The starting design was a 65-residue helical minibinder set against an AfsR/SARP family transcriptional regulator from the Terrabacteria group, possibly just one domain of it.

Target sequence: HETVIAEIERALRAAPLREQLWGQLMIALDRSHRTADAVVAFRRAEAVLRTELGVAPSRYLRDIEASLYTGTVNRAVSLVAM

Starting binder: SINSEKVLKYVDTANAAETYNLVSAIIYTAGKSAKDLLYKIAEIVAEKGDPDSIDLAESIIEELQ

Backbone model:
């Protein structure tokens, strides 16, 4: 997991506007039990997107962020139960 | 506000999936005020010529009318 995180972070330094890389980073951090760091990664993605393009994160990133909040991960991901 | 110049530069080199996500973010961010930018994106995307890009350009135009 740590090697994957480092590789994704390197890719993001070269391509900071690619939301798929940010999403992969958030998922990798959460899988490594670093959920707080995954939330920080979302905020960094939001800041870069707003600064460089003037846009909010897309639904792809927003859905991943929603799944990170403690106690609601399975409920948020399992939209059918709602 | 949306940085139209940087958005268009991003679209020049982005694939269809990346462009779709950006278009959806533009609509979410700016709604109807983004109409002129979305027309320009559709033009760039259509010029790429591959089937996925042509489908995306048609979808953008459909959303605008």
């Amino acid at each position: 997991h740590e090697t994957v995180i480092a590789e994704i972070e390197r890719a993001l330094r070269a391509a900071p506007l690619r939301e798929q890389l940010w999403g992969q980073l958030m998922i990798a951090l959460d899988r490594s039990h670093r959920t707080a760091d995954a939330v920080v990664a979302f905020r960094r993605a939001e800041a870069v997107l707003r600064t460089e393009l003037g846009v909010a994160p897309s639904r792809y990133l927003r859905d991943i962020e929603a799944s990170l909040y403690t106690g609601t991960v399975n409920r948020a991901v399992s939209l059918v139960a709602m | 506000s949306i940085n139209s110049e940087k958005v268009l530069k991003y679209v020049d080199t982005a694939n269809a999936a990346e462009t779709y996500n950006l278009v959806s973010a533009i609509i979410y961010t700016a709604g109807k005020s983004a109409k002129d930018l979305l027309y320009k994106i559709a033009e760039i995307v259509a010029e790429k010529g591959d089937p996925d890009s042509i489908d995306l350009a048609e979808s953008i135009i459909e959303e605008l009318q």

The binder sat across two target loops. Along one, its Ile2, Asn3, Val7, Ala25, Tyr28 and Thr29 covered the target's Leu53 to Ser58 stretch. At the other, its Tyr10 and Glu18 met the target's Leu17 and Arg18. All structures and verdicts here came from computation, and none from measurement. Each mutant carried substitutions in the binder and was compared with the parent, meaning the best design up to that point.

Asn3Phe + Asn21Asp changed Asn3, which lay against the target's Leu53 and shared a backbone hydrogen bond with it, and Asn21, which grazed the target's Glu19 and Ser58. As modeled, the pair appeared to impair binding severely. No reliable pose emerged, so the contacts could not show why, or which substitution was responsible.

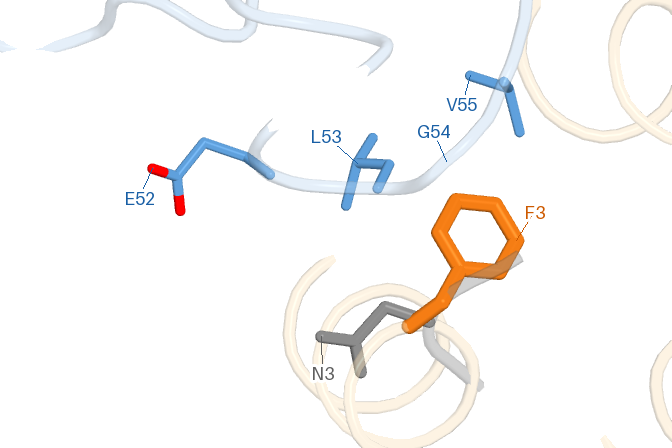
Asn3Phe overlaid on the parent's pose near target Leu53 and Val55, with the old side chain gray, the new one orange and target residues blue. Here and below, any dashes link polar atoms that lie close in one sampled model; the discussion ignores those that don't recur across predictions.

Lys6Arg + Asn15Pro replaced a lysine salt-bridged to the target's Glu52 and a loop asparagine with no lasting target contact. The verdict was improved predicted binding, and this mutant became the parent. Arg6 kept the bridge and Pro15 brushed the target's Arg18. The binder's Glu18 now also rested on that arginine and hydrogen-bonded to the target backbone at Glu19 and Gln20. Proline may have steadied the loop leading into helix 2, though neither substitution was tested alone.

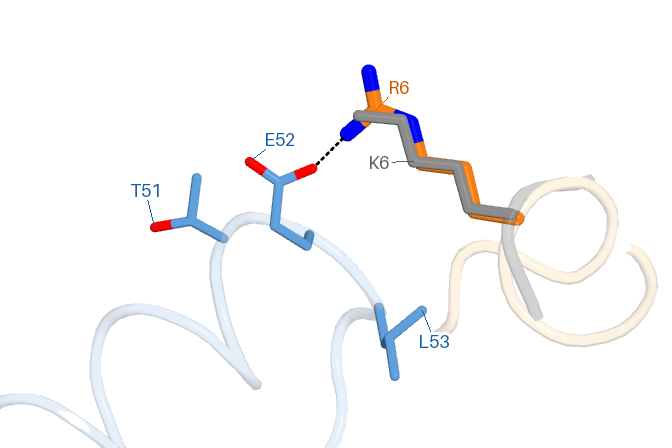
Lys6Arg beside target Thr51, Glu52 and Leu53.

Glu18Asp shortened the side chain holding that salt bridge to the target's Arg18 and those backbone bonds. Predicted binding verdict: improved, so Asp18 was carried forward. It kept the same partners, while the binder's Ala17 gained contact with target Gln20, and its Asn21 settled against target Glu19 and hydrogen-bonded to Gln20. A carboxylate on a shorter arm probably drew this end of helix 2 closer.

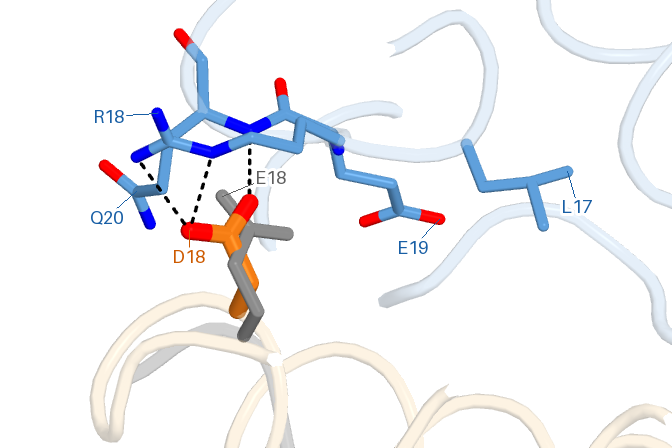
Glu18Asp with target Arg18, Glu19 and Gln20.

In Pro15Met + Ala17Asp, the outgoing proline had rested on the target's Arg18 and the alanine on its Gln20. This one went down as an impaired binder in the prediction. Met15 hardly reached the arginine, and although Asp17 still touched the glutamine, the binder's Asp18 lost its contact there and its bonds to the target backbone. A looser loop or repulsion between adjacent aspartates could have displaced it.

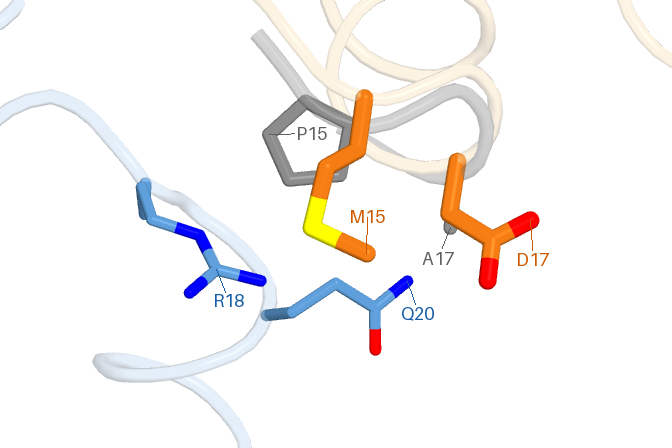
Pro15Met + Ala17Asp near target Arg18 and Gln20.

Ala17Gly + Asp18Glu removed the methyl touching the target's Gln20 and lengthened the acid bound to its Arg18 to Gln20 segment. The modeled effect was weaker binding. Glu18 retained the aspartate's contacts, but Gly17 only skimmed the target, the binder's Asn21 let go of target Glu19 and Gln20, and its Tyr10 lost a hydrogen bond to the target's Leu17 backbone. That fitted the earlier preference for aspartate, though glycine may also have loosened the helix.

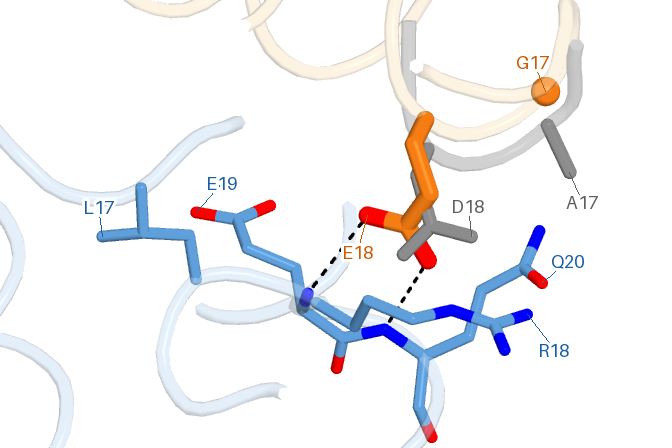
Ala17Gly + Asp18Glu alongside target Leu17 through Gln20.

Ser24Asp + Ala25Ser altered a serine in faint contact with the target's Ser58 and Arg59, and an alanine lying on its Val55 and Ser58. The computed verdict was improved binding, and both substitutions joined the parent. Asp24 sat against target Ser58 and hydrogen-bonded to the Arg59 backbone. Ser25 stayed on target Val55 and bonded to the Ala56 and Ser58 backbone. Loops often leave backbone groups exposed, and giving them short polar partners likely helped, although the credit could not be divided.

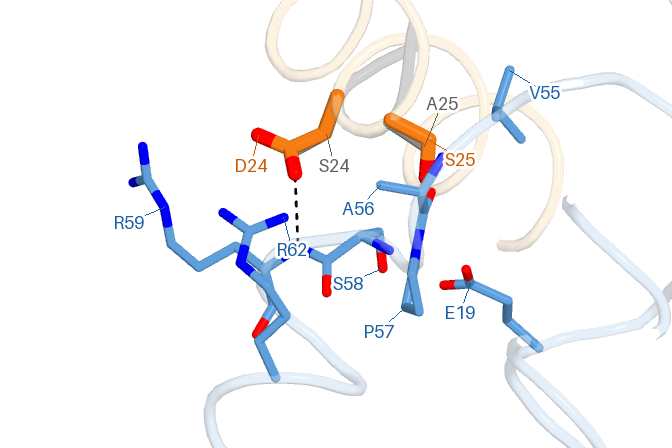
Ser24Asp + Ala25Ser along target Val55 through Arg59.

Ile2Gly + Asp18Tyr exchanged the isoleucine on the target's Val55 and the aspartate engaging its Arg18, Glu19 and Gln20. Predicted binding verdict: greatly worsened. Gly2 made no persistent contact, and Tyr18 merely leaned on the arginine, without the salt bridge or backbone bonds. The binder's Asn3 and Tyr10 lost hydrogen bonds too. Both ends of the interface seemed to suffer, despite some new packing elsewhere.

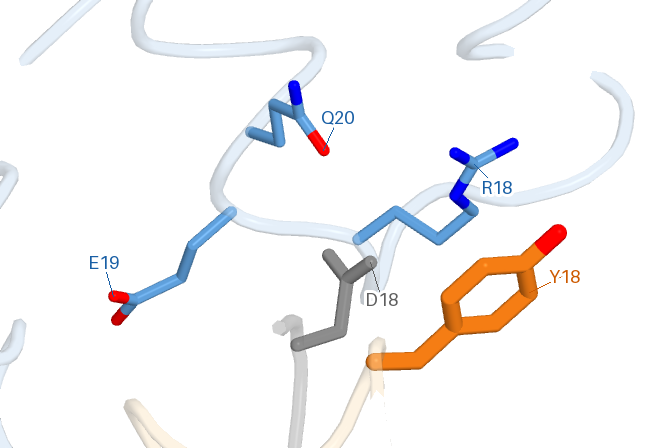
Asp18Tyr facing target Arg18, Glu19 and Gln20.

Asn3Thr + Val7Tyr changed two residues resting on the target's Leu53, with Asn3 also bonded to it backbone to backbone. The prediction marked it as a much poorer binder. Tyr7 touched that leucine and hydrogen-bonded to its backbone, but Thr3 disengaged, and the binder's Ile2 and Leu22 both came off target Val55. The large ring may have wedged this hydrophobic patch open, or threonine may have redirected the binder's N-terminal loop.

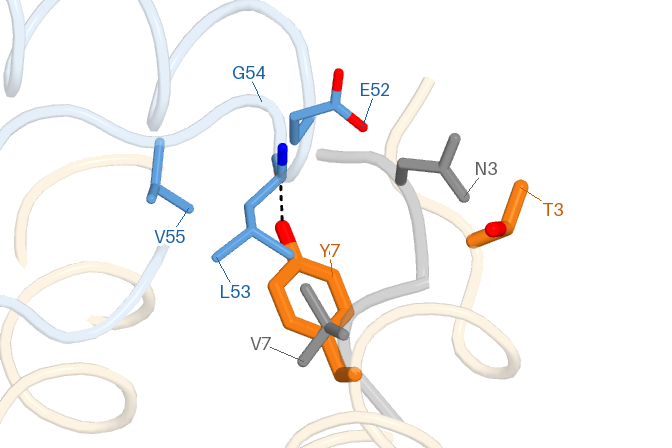
Asn3Thr + Val7Tyr around target Leu53, Gly54 and Val55.

Before Asn21Gln + Thr29Lys, the asparagine touched the target's Glu19 and Tyr60 and hydrogen-bonded to its Gln20, while the threonine covered target Val55 and bonded to the Ala56 backbone. In the model, the substitutions appeared to weaken binding sharply. Gln21 made broad contact but no hydrogen bond, and Lys29 traded the threonine's contacts for a bond to the target's Gly54 backbone. The binder's Asp24 also slipped off target Ser58. Longer side chains plausibly overshot their partners at one or both sites.

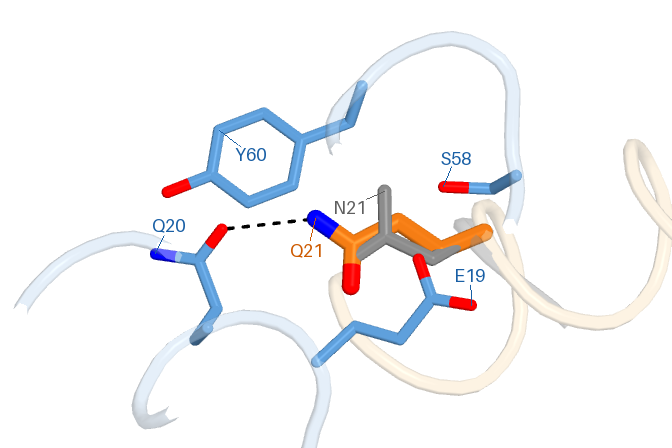
Asn21Gln among target Glu19, Gln20, Ser58 and Tyr60.

Tyr28Ile replaced the ring lying against the target's Ala56 and Arg62. The verdict was essentially unchanged predicted binding, and the parent kept its tyrosine. Ile28 contacted target Ser58 instead, and the binder's Ser25 gained a hydrogen bond to target Glu19. These may have offset the losses, suggesting that an aromatic ring was not essential.

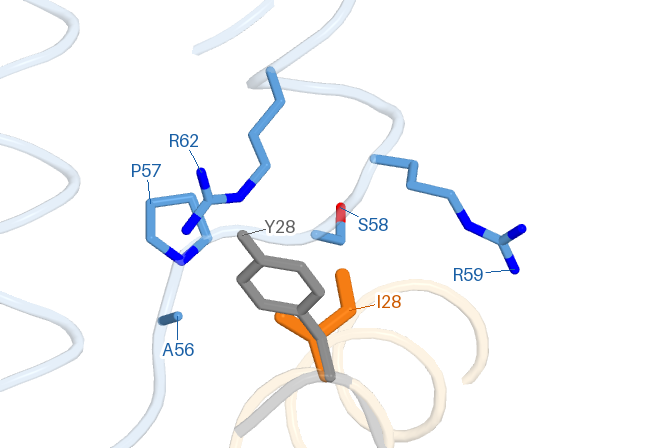
Tyr28Ile near target Ala56, Ser58 and Arg62.

Leu22Trp + Tyr28Gln swapped the leucine on the target's Val55 and the tyrosine on its Ala56 and Arg62. Computed binding verdict: far worse. Trp22 reached target Leu17 and Leu53, hydrogen-bonding to the former's backbone, and Gln28 moved to target Arg59. Despite further new contacts, the binder's Tyr10 and Asp18 lost their bonds to the target backbone. The bulky indole may have pushed them out of position, though glutamine's share was unknown.

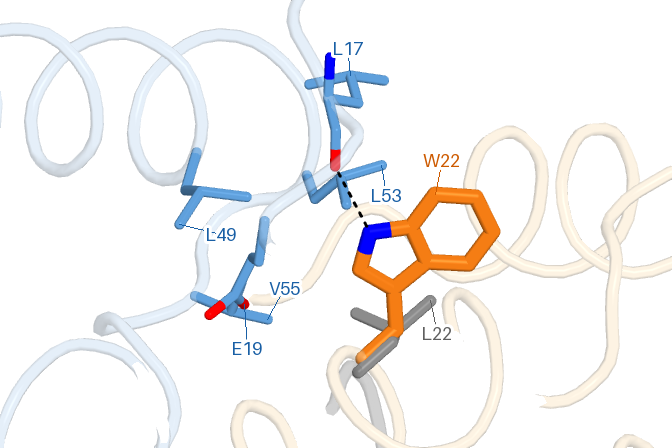
Leu22Trp among target Leu17, Leu53 and Val55.

Asn21Arg changed only the asparagine that met the target's Glu19, Gln20 and Tyr60. It came out as an impaired binder in the calculation. Arg21 kept just the tyrosine contact and formed no salt bridge with the glutamate. The binder's Tyr10, Ala17 and Asp18 also lost interactions, so arginine was probably too long for this closely fitted spot.

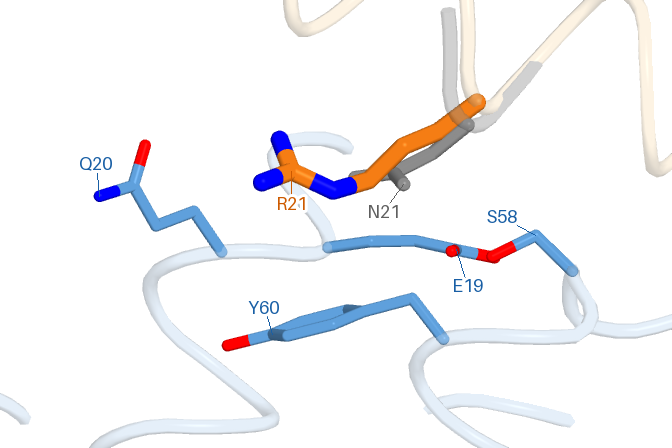
Asn21Arg with target Glu19, Gln20 and Tyr60.

Tyr28Ala + Asp50Glu trimmed the ring on the target's Ala56 and Arg62 and extended a loop residue with no regular target contact. Modeling indicated reduced binding. Ala28 scarcely reached the arginine, and Glu50 stayed out of the interface. Since isoleucine had been tolerated at binder position 28, lost hydrophobic bulk was the likelier cause, but an indirect effect of Glu50 remained possible.

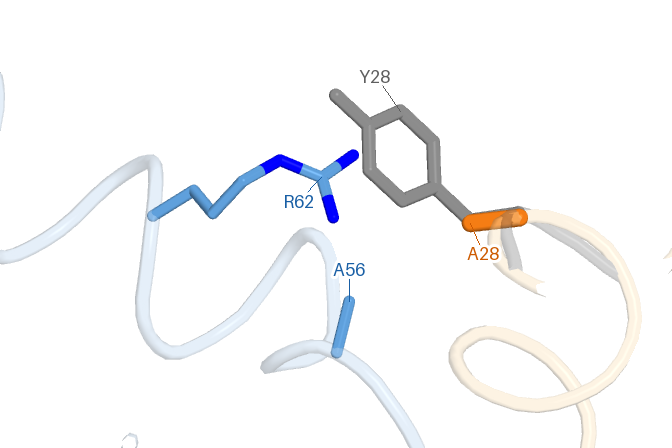
Tyr28Ala opposite target Ala56 and Arg62.

Ser25Leu + Tyr28Phe replaced the serine that touched the target's Val55 and bonded to its Ala56 and Ser58 backbone, along with the tyrosine on its Ala56 and Arg62. The verdict was lower predicted binding. Leu25 spread over target Val55 through Ser58 without hydrogen bonds, and Phe28 only grazed target Arg62. The binder's Asn21 and Asp24 lost contacts as well. Leucine may have propped helix 2 away from the loop, with extra packing failing to repay the polar bonds.

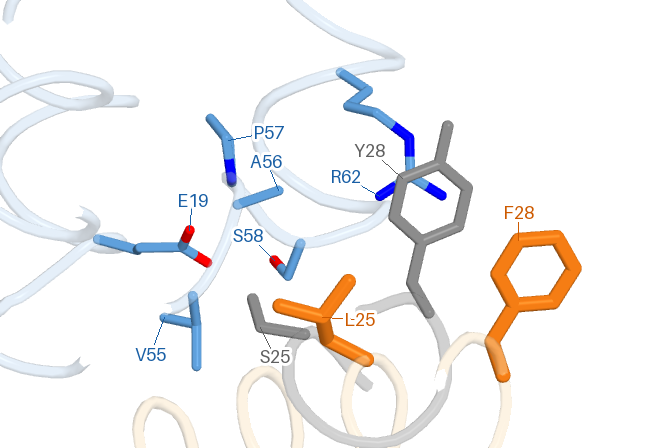
Ser25Leu + Tyr28Phe over target Val55 through Ser58 and Arg62.

Asp18Tyr + Tyr28Phe changed the acid bound to the target's Arg18 to Gln20 segment and the ring on its Ala56 and Arg62. Predicted binding verdict: much worse. Phe28 preserved the ring's contacts, and the binder's Asp24 gained a salt bridge to target Arg62. Tyr18 hydrogen-bonded to target Arg18 but lacked the aspartate's charge pairing and backbone bonds. Both mutants containing Asp18Tyr fell steeply, which pointed to the missing carboxylate without isolating it.

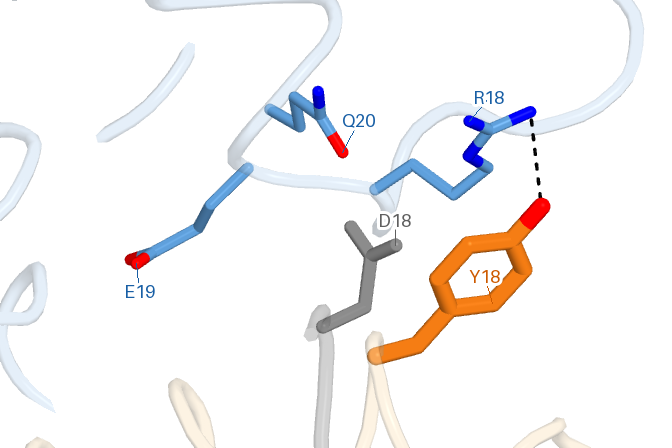
Asp18Tyr beside target Arg18, Glu19 and Gln20.

Leu22Asp + Tyr28Phe substituted the leucine against the target's Val55 and, again, the tyrosine against its Ala56 and Arg62. The result was a severely impaired binder by prediction. There was no dependable pose from which to read contacts. Placing a charge against valine seemed a likelier problem than removing a hydroxyl, though that was an inference from chemistry alone.

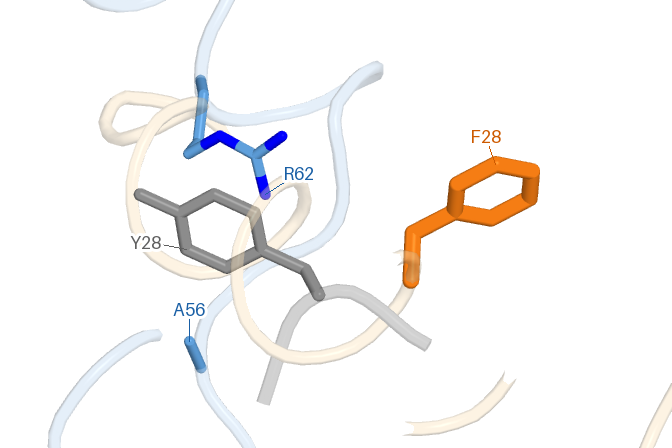
Tyr28Phe overlaid on the parent's pose near target Ala56 and Arg62.

The best design overall carried Lys6Arg + Asn15Pro + Glu18Asp + Ser24Asp + Ala25Ser. Its predicted binding was far better than the starting design's, and its interface was modeled with confidence.

Final binder: SINSERVLKYVDTAPAADTYNLVDSIIYTAGKSAKDLLYKIAEIVAEKGDPDSIDLAESIIEELQ

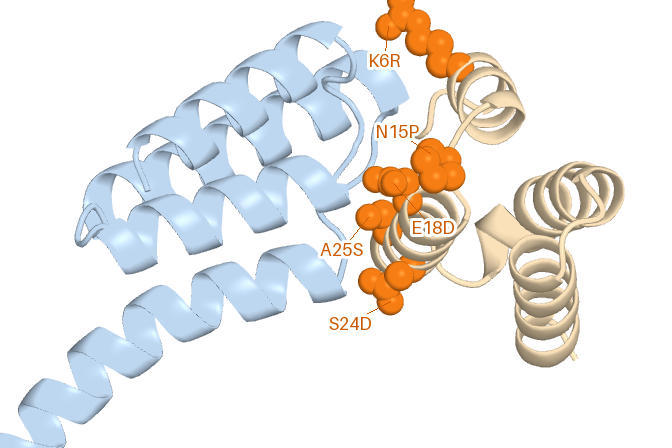
The whole final complex, with the target pale blue, the binder pale orange and side chains that differ from the start as orange spheres.

The predictions favored short polar side chains on helix 2 that could reach the target's backbone. The clearest case was binder position 18, where aspartate outdid glutamate while pairing with target Arg18 and the Glu19 and Gln20 backbone. Asp24 and Ser25, as a pair, served the target's Ala56 to Arg59 stretch, alongside the binder's Thr29. Asparagine remained the preferred residue at binder position 21. Arg6, bridging to target Glu52, was favored together with Pro15 in the binder's loop.

They also favored keeping moderate hydrophobic cover from the binder's Ile2, Val7 and Leu22 over target Leu53 and Val55, with its Asn3 bonded to that leucine's backbone, its Tyr10 on target Leu17 and its Ala17 on target Gln20. Binder position 28 accepted tyrosine or isoleucine. The things to avoid, mostly inferred from paired substitutions, were large rings at binder positions 3, 7, 18 and 22, longer side chains at 21, 25 and 29, acids at 17, 21 and 22, and stripping away the side chain at 2, 17 or 28. Added packing repeatedly failed to raise predicted binding when the existing hydrogen bonds were lost.